Side-chain swaps in a minibinder against a DUF4440 domain-containing protein

Target, a DUF4440 domain-containing protein from Pseudonocardiaceae: MLVIAGCDEMPDRDGHDSDVQAPTSSELTTRTEQNDRAAVIEAYDRFWARTHEVPHEPESEWEESMAQVAVDPQLSTTLQGMRFQHEDGVTSYGHVRSRVSEVEIDADEAVVVDCQDASESGQADLDTGERKTVGVERNPIRARMERDTGDGRWKVAEITYPGGEC

Starting binder, 80 residues: DEELIKELKELLKEYFKVKKKGEDSPELKEIKAKIQNALQKIAQNGQLEKVVKEVLKDGENKDEVIEIISEAFMFGPFVV

Predicted structure:
């Protein structure tokens, strides 16, 4: 066994193989957090994409469609707003783009902070498609996100508008 | 809720008062954000139709008020 010390793997075993080759508990936690962060941001972006797509679908489909991306109270809030716009003879056109600066996740809840670019979107006449307004380039948004226990997806639970600059 | 209706009415009065001084001010932008948040809370309570009827009954500038409310629920543009 003494020859082992001179030529054997004992000194090499000291350093390195297990630490370098296997993720630690901290590294696994970090990878899981990165996956959750990406899923939250993706769900947040899909909510906004659907708010510009769903008003062009038959109204009988709106609740089921928006339930894929929102939970109450935001689900009911968004549906009321879409119905109000429709009754006013307007709809949404274009797309918004997110500029997420913060995502905080705690279990099945998250908060997203966004400086939304709405400059390629706005209101259009429902019947003619004539564009009537255009959005602002920098709109501060705070979103409370929840993981829906029914389907395991992240969804928007509440939107607030902080105001100010971003 | 009656407090939310009162708050929304006061915010709309302040909006039009500030708008007369000039468009696109930082002050106007802040009032717009407060109006959006008030409308979100009213809709959360299931009261949007009731509140809008009450606000339009008392108010001037009905067409502009309708436009503001409609824009608040597009979740983006709050600009002419």
């Amino acid at each position: 066994m003494l020859v082992i010390a001179g030529c054997d793997e004992m000194p090499d075993r000291d350093g390195h193989d297990s630490d370098v080759q296997a993720p630690t508990s901290s590294e696994l936690t970090t990878r899981t957090e990165q996956n959750d962060r990406a899923a939250v941001i993706e769900a947040y972006d899909r909510f906004w994409a659907r708010t510009h797509e769903v008003p062009h679908e038959p109204e009988s489909e709106w609740e089921e469609s928006m339930a894929q991306v929102a939970v109450d109270p935001q689900l009911s809030t968004t549906l009321q707003g879409m119905r109000f716009q429709h009754e006013d003879g307007v709809t949404s056109y274009g797309h918004v783009r997110s500029r997420v600066s913060e995502v905080e996740i705690d279990a099945d809840e998250a908060v997203v902070v966004d400086c939304q670019d709405a400059s390629e979107s706005g209101q259009a006449d429902l019947d003619t498609g004539e564009r009537k307004t255009v959005g602002v380039e920098r709109n501060p948004i705070r979103a409370r996100m929840e993981r829906d226990t029914g389907d395991g997806r992240w969804k928007v639970a509440e939107i607030t508008y902080p105001g100010g600059e971003c | 809720d009656e407090e939310l209706i009162k708050e929304l009415k006061e915010l709309l009065k302040e909006y039009f008062k500030v708008k007369k001084k000039g468009e696109d001010s930082p002050e106007l932008k802040e009032i717009k954000a407060k109006i959006q948040n008030a409308l979100q809370k009213i809709a959360q309570n299931g009261q949007l139709e009731k509140v809008v009827k009450e606000v339009l009954k008392d108010g001037e500038n009905k067409d502009e008020v309708i436009e503001i409310i409609s824009e608040a629920f597009m979740f983006g543009p709050f600009v002419v």

The binder's second, third and fourth helices meet a helical stretch of the target bearing Pro73, Thr77, Gln80, Gly81 and Phe84. Its second helix also lies along the target's Tyr161 loop. All structures and binding outcomes here are computed, and none has been tested by experiment. Each mutant is compared with the parent, the best design so far.

1. Is A72P likely to strengthen binding? Result: No, predicted binding is far weaker. Ala72, in the binder's fourth helix, only grazes target Tyr161, whereas proline rests against it and adds a backbone hydrogen bond. However, binder Ser70 loses its hydrogen bond to target Gln123, perhaps because proline distorts the helix.

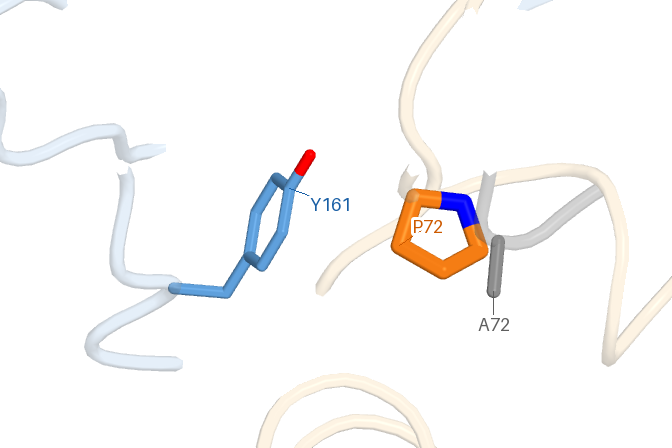
A72P beside target Tyr161, with the old side chain gray, the new one orange and target residues blue. In every panel, a dashed line is a polar contact in that particular model; the discussion ignores those that don't recur across predictions.

2. Is the binder expected to be worse after A43N? Result: Yes, it is predicted to bind far worse. Ala43, in the binder's second helix, sits against target Thr77 while its backbone hydrogen-bonds to target Gln80. Asparagine trades these contacts for a hydrogen bond to Thr77, and binder Leu48 also loses its bond to Gln80. Space here may be tight.

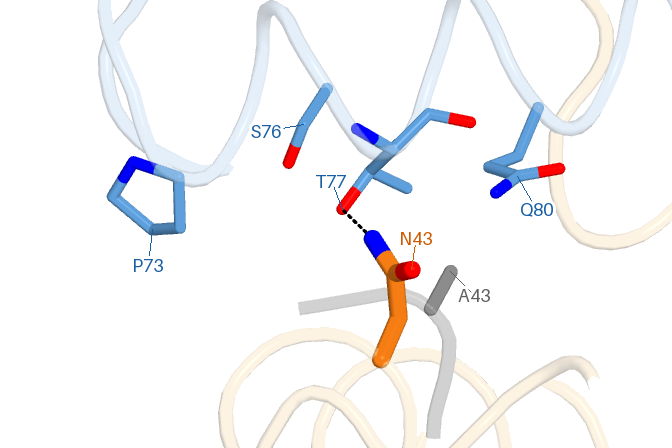
A43N with target Pro73, Ser76, Thr77 and Gln80.

3. If only predicted improvements are kept, does E71Q qualify? Result: It does; modeled binding rises, and this mutant becomes the parent. Both glutamate and glutamine at this fourth-helix position merely brush target Gln123 and Thr133. Elsewhere, binder Ala43 gains packing against target Gln80, and binder Ser70 gains a backbone hydrogen bond to target Gln123. Removing the charge may therefore help indirectly.

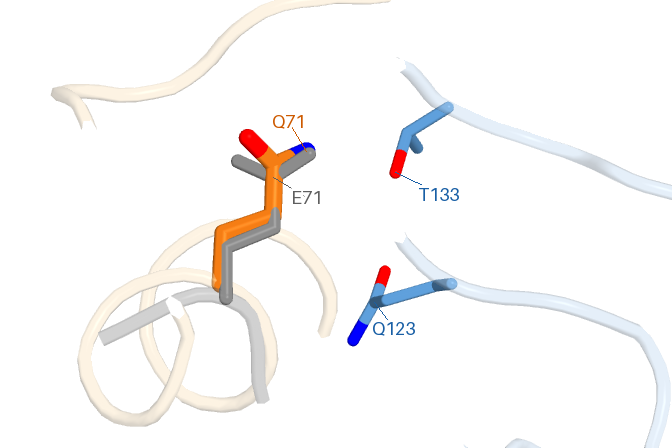
E71Q with target Gln123 and Thr133.

4. What is the expected consequence of E30R/A43N/Q44E? Result: Greatly reduced binding is predicted. In the parent, these second-helix positions reach target Gly164, Thr77, Gln80, Pro73 and Glu158. The mutant cannot be placed reliably, so its contacts are unknown. A43N is unfavorable alone, and binder Glu44 might repel target Glu158, but the effects cannot be separated.

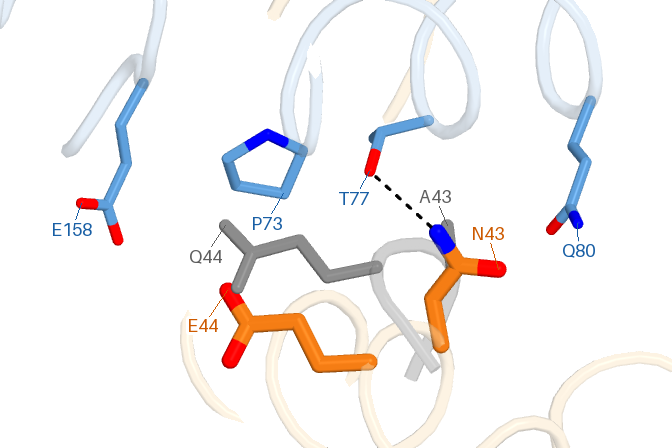
A43N/Q44E with target Pro73, Thr77, Gln80 and Glu158.

5. If the parent acquires L48F, which way does predicted binding move? Result: Downward, most likely. Leu48, in the binder's third helix, lies against target Gln80 and hydrogen-bonds to it through the backbone. Phenylalanine reaches target Phe84 too, but drops that bond, while binder Gln44 loses its bonds to target Thr77 and Glu158. The bulkier ring may shift the helices.

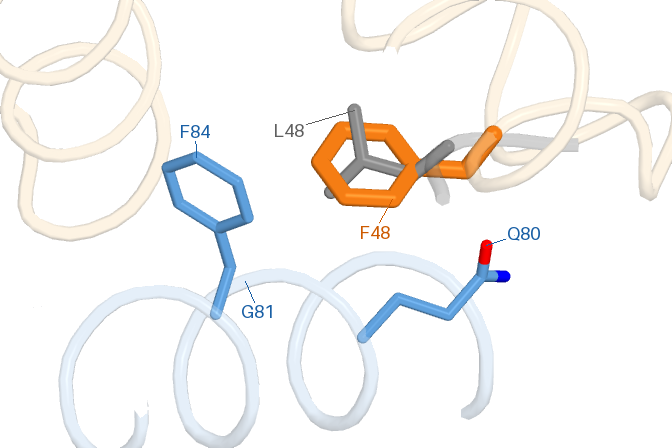
L48F with target Gln80, Gly81 and Phe84.

6. How does Q36R/F75P/P77Q fare against the parent? Result: It is predicted to bind better and becomes the parent. In the second helix, binder Arg36 keeps glutamine's contact with target Tyr161 and adds a hydrogen bond to target Asn139. In the binder's terminal loop, Phe75 meets only target His52, whereas Pro75 nestles against target Trp48, His52 and Val96. Binder position 77 exchanges packing against target Val136 for a hydrogen bond to target Thr133, and binder Gly76 pairs backbone to backbone with that valine. The loop appears better seated, though no single swap can take the credit.

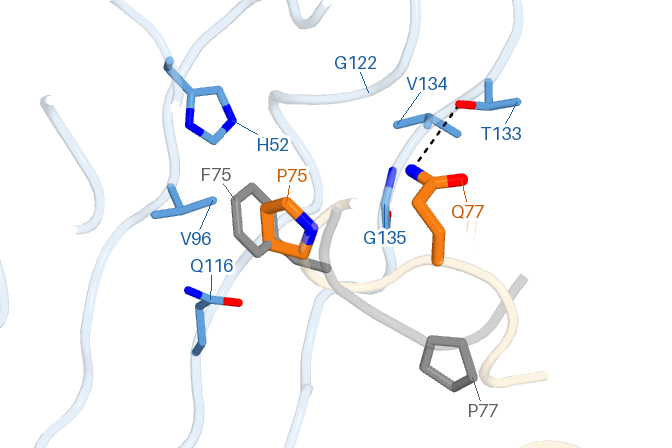
F75P/P77Q with nearby target residues, including His52, Val96 and Thr133.

7. Is F73A likely to strengthen binding? Result: No, it is predicted to weaken it greatly. Phe73, in the binder's fourth helix, lies over target Gly81. Alanine still touches it, but probably cannot fill the space above a residue with no side chain. Neighboring binder Met74 also loses contact with target Ser92 and Gly122.

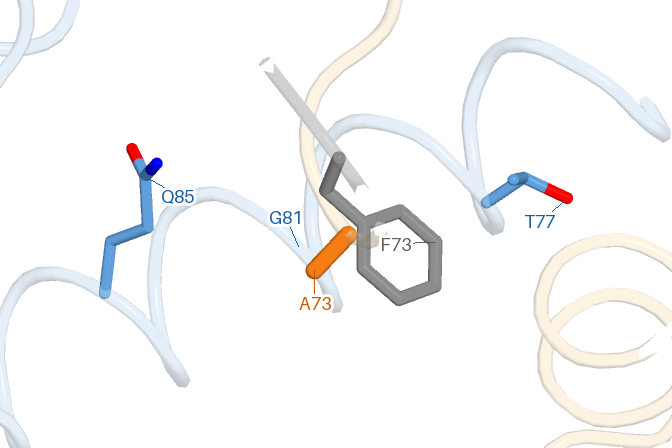
F73A with target Thr77, Gly81 and Gln85.

8. Is the binder expected to be worse after D58E/I66K/F73A? Result: Yes, computed binding is much weaker. Binder position 58, in the third helix, has no stable target contact either way. In the fourth helix, binder Ile66 leans on target Phe84, whereas lysine only skims target Asp88. Binder Ala73 hardly reaches target Gly81. Since F73A alone is very costly, the other swaps' share is unclear.

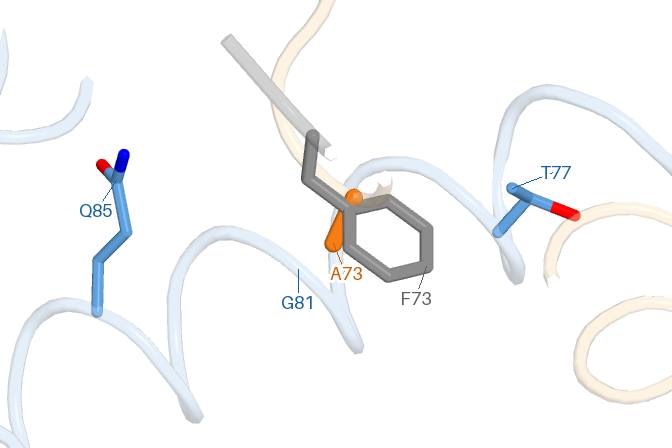
F73A in the triple mutant, with target Thr77, Gly81 and Gln85.

9. Does A43M qualify as a predicted improvement? Result: It does not; modeled binding falls sharply. Methionine keeps alanine's contact with target Thr77 and the backbone bond to target Gln80, but no longer packs against the latter. With a nonpolar replacement faring like asparagine, size looks like the shared problem.

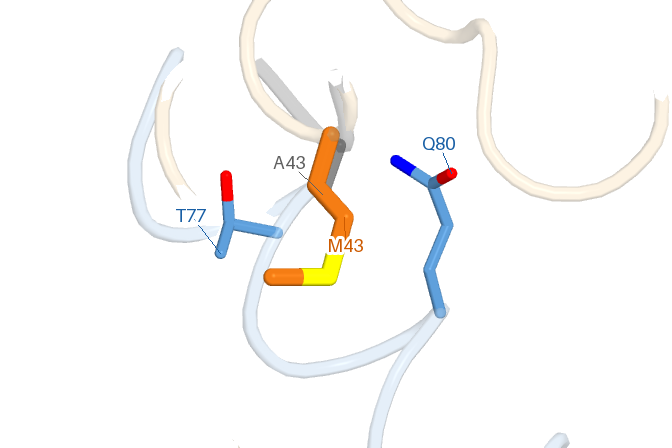
A43M with target Thr77 and Gln80.

10. What is the expected consequence of V79G? Result: Predicted binding is about unchanged, and the parent stays. Val79, in the binder's terminal loop, touches target Val136, while glycine makes no lasting contact. Binder Arg36 also loses its hydrogen bond to target Asn139. Neither contact seems essential, although a new backbone bond from binder Gln47 to target Gln80 may compensate.

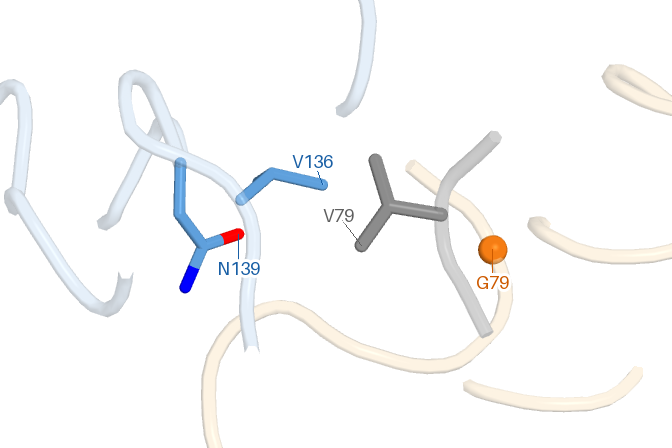
V79G with target Val136 and Asn139.

11. If the parent acquires A43L, which way does predicted binding move? Result: Steeply downward, most likely. Leucine retains alanine's contacts with target Thr77 and Gln80, but binder Leu48 loses both its packing and its hydrogen bond to that glutamine. Extra bulk at binder position 43 again seems to disturb the fit.

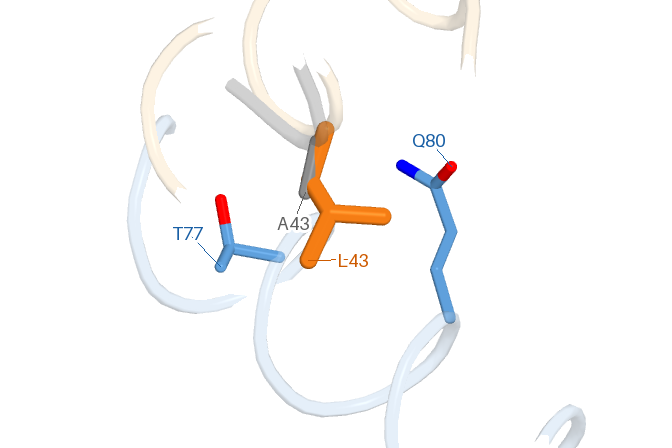
A43L with target Thr77 and Gln80.

12. How does P75V fare against the parent? Result: It is predicted to fare far worse. Valine, like proline, touches target Trp48, His52 and Val96, so these contacts do not explain the drop. Nearby, binder Met74 leaves target Gln85, and binder Val79 moves from target Val136 to Thr133. Proline's ring may hold the loop in a favorable shape.

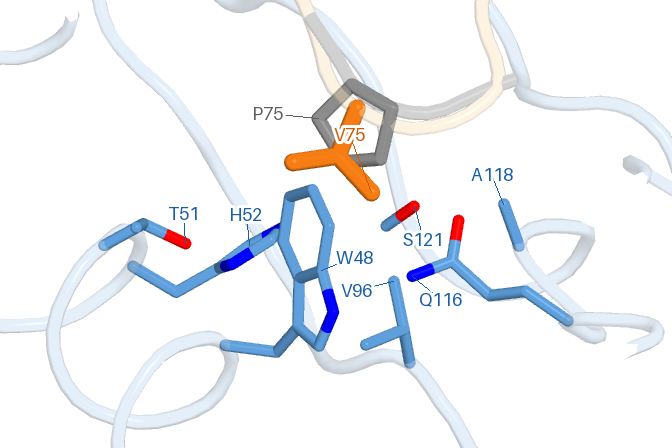
P75V with nearby target residues, including Trp48, His52 and Val96.

13. Is R36Q/A43M/V80Q likely to strengthen binding? Result: No, a large loss is predicted. Returning binder position 36 to glutamine removes the bond to target Asn139. Binder Met43 keeps alanine's contacts, and the binder's last residue still touches target Val136, but binder Leu48 loses its bond to target Gln80. A43M, very unfavorable alone, could be enough to explain the loss.

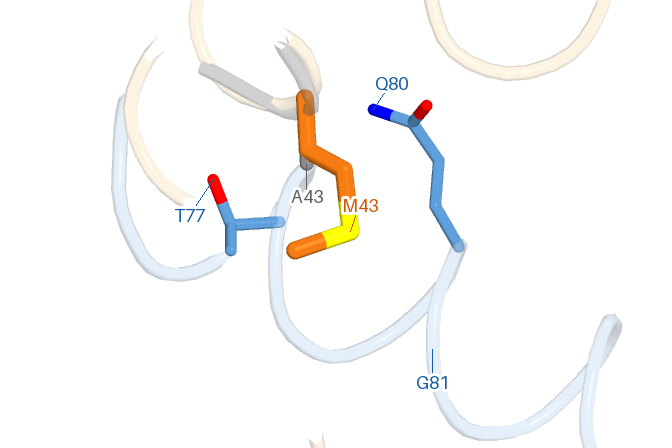
A43M in the triple mutant, with target Thr77, Gln80 and Gly81.

14. Is the binder expected to be worse after I66V? Result: No, it is predicted to bind about the same, and the parent stays. Both isoleucine and valine at this fourth-helix position rest against target Phe84. A slightly smaller branched, nonpolar side chain apparently does the same job.

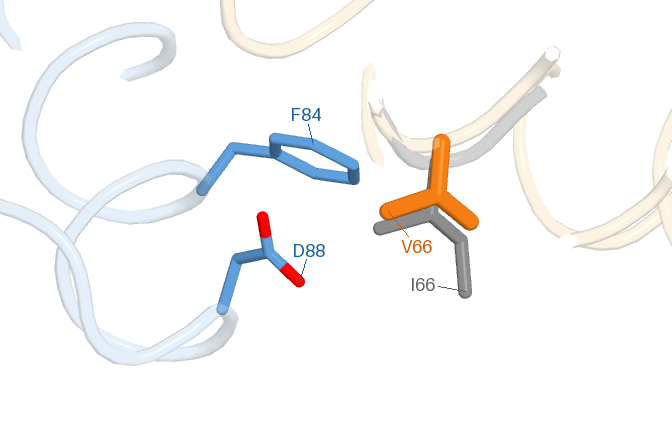
I66V with target Phe84 and Asp88.

15. Does L48F, made in the current parent, qualify as a predicted improvement? Result: It does not; computed binding drops greatly. Phenylalanine again adds contact with target Phe84 and gives up leucine's backbone bond to target Gln80. Seeing this trade in both parents suggests that the fit around that glutamine matters more than added aromatic contact.

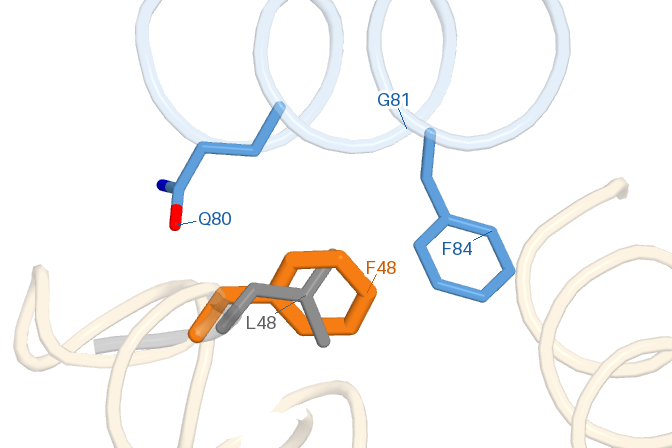
L48F in the current parent, with target Gln80, Gly81 and Phe84.

16. What is the expected consequence of N37M/Q44N/Q77S? Result: Much weaker binding is predicted. Asn37, in the binder's second helix, hydrogen-bonds to the backbone of target Tyr161, a residue methionine scarcely touches. Binder Ser77, shorter than glutamine, loses the bond to target Thr133. Binder Asn44 keeps glutamine's partners and adds a bond to target Thr77. The lost bonds are plausible causes, but no swap is isolated.

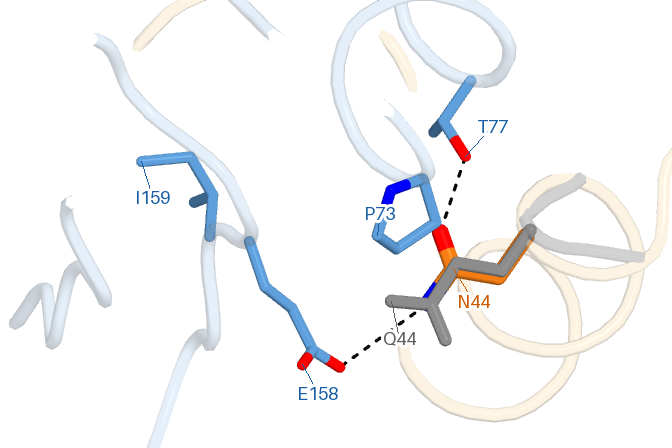
Q44N with target Pro73, Thr77, Glu158 and Ile159.

17. If the parent acquires K29R/Q44W/M74F, which way does predicted binding move? Result: Far downward, most likely. In the second helix, binder Arg29 preserves lysine's salt bridge to target Glu165, while binder Trp44 touches target Glu158 without glutamine's hydrogen bond. In the loop, binder Phe74 exchanges methionine's contact with target Gly122 for Thr91. Binder Ser70 also loses its backbone bond to target Gln123. Either new ring might crowd the interface.

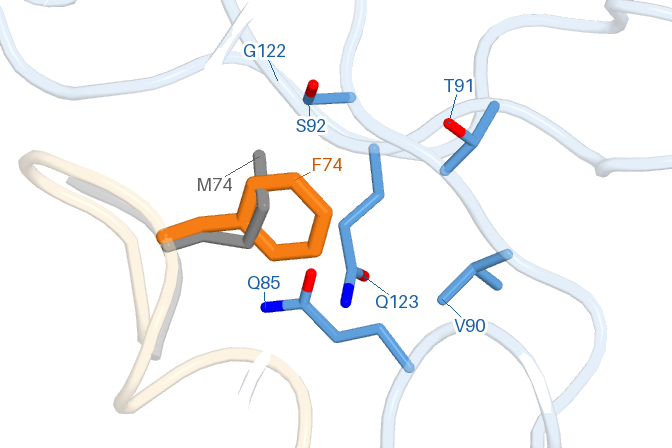
M74F with nearby target residues, including Thr91, Ser92, Gly122 and Gln123.

The best design overall is mutant 6, which carries Q36R/E71Q/F75P/P77Q and is predicted to bind far better than the starting binder.

Final sequence: DEELIKELKELLKEYFKVKKKGEDSPELKEIKAKIRNALQKIAQNGQLEKVVKEVLKDGENKDEVIEIISQAFMPGQFVV

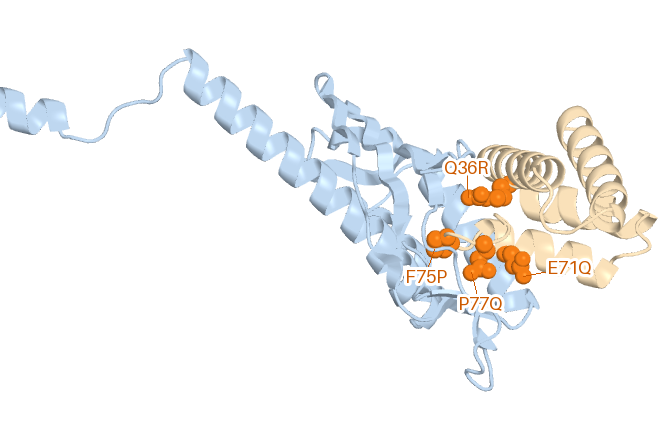
The final complex, with the target pale blue, the binder pale orange and side chains that differ from the start as orange spheres.

Along the target's helix, the predictions favor a close fit: small binder Ala43 against target Thr77 and Gln80, aliphatic binder Leu48 beside that glutamine, and large binder Phe73 over target Gly81. Either isoleucine or valine suits binder position 66 against target Phe84. They also favor neutral glutamine over glutamate at binder position 71, and proline at 75 against target Trp48, His52 and Val96.

Support for the polar contacts is less direct, because it comes from combined swaps. The favored design pairs binder Arg36, Asn37, Gln44 and Gln77 with target Asn139, Tyr161, Glu158 and Thr133, respectively. In the binder, the predictions argue against enlarging Ala43, putting phenylalanine at 48 or proline at 72, cutting Phe73 to alanine, and replacing Pro75 with valine. A new contact often fails to improve modeled binding when an existing hydrogen bond is lost along the way.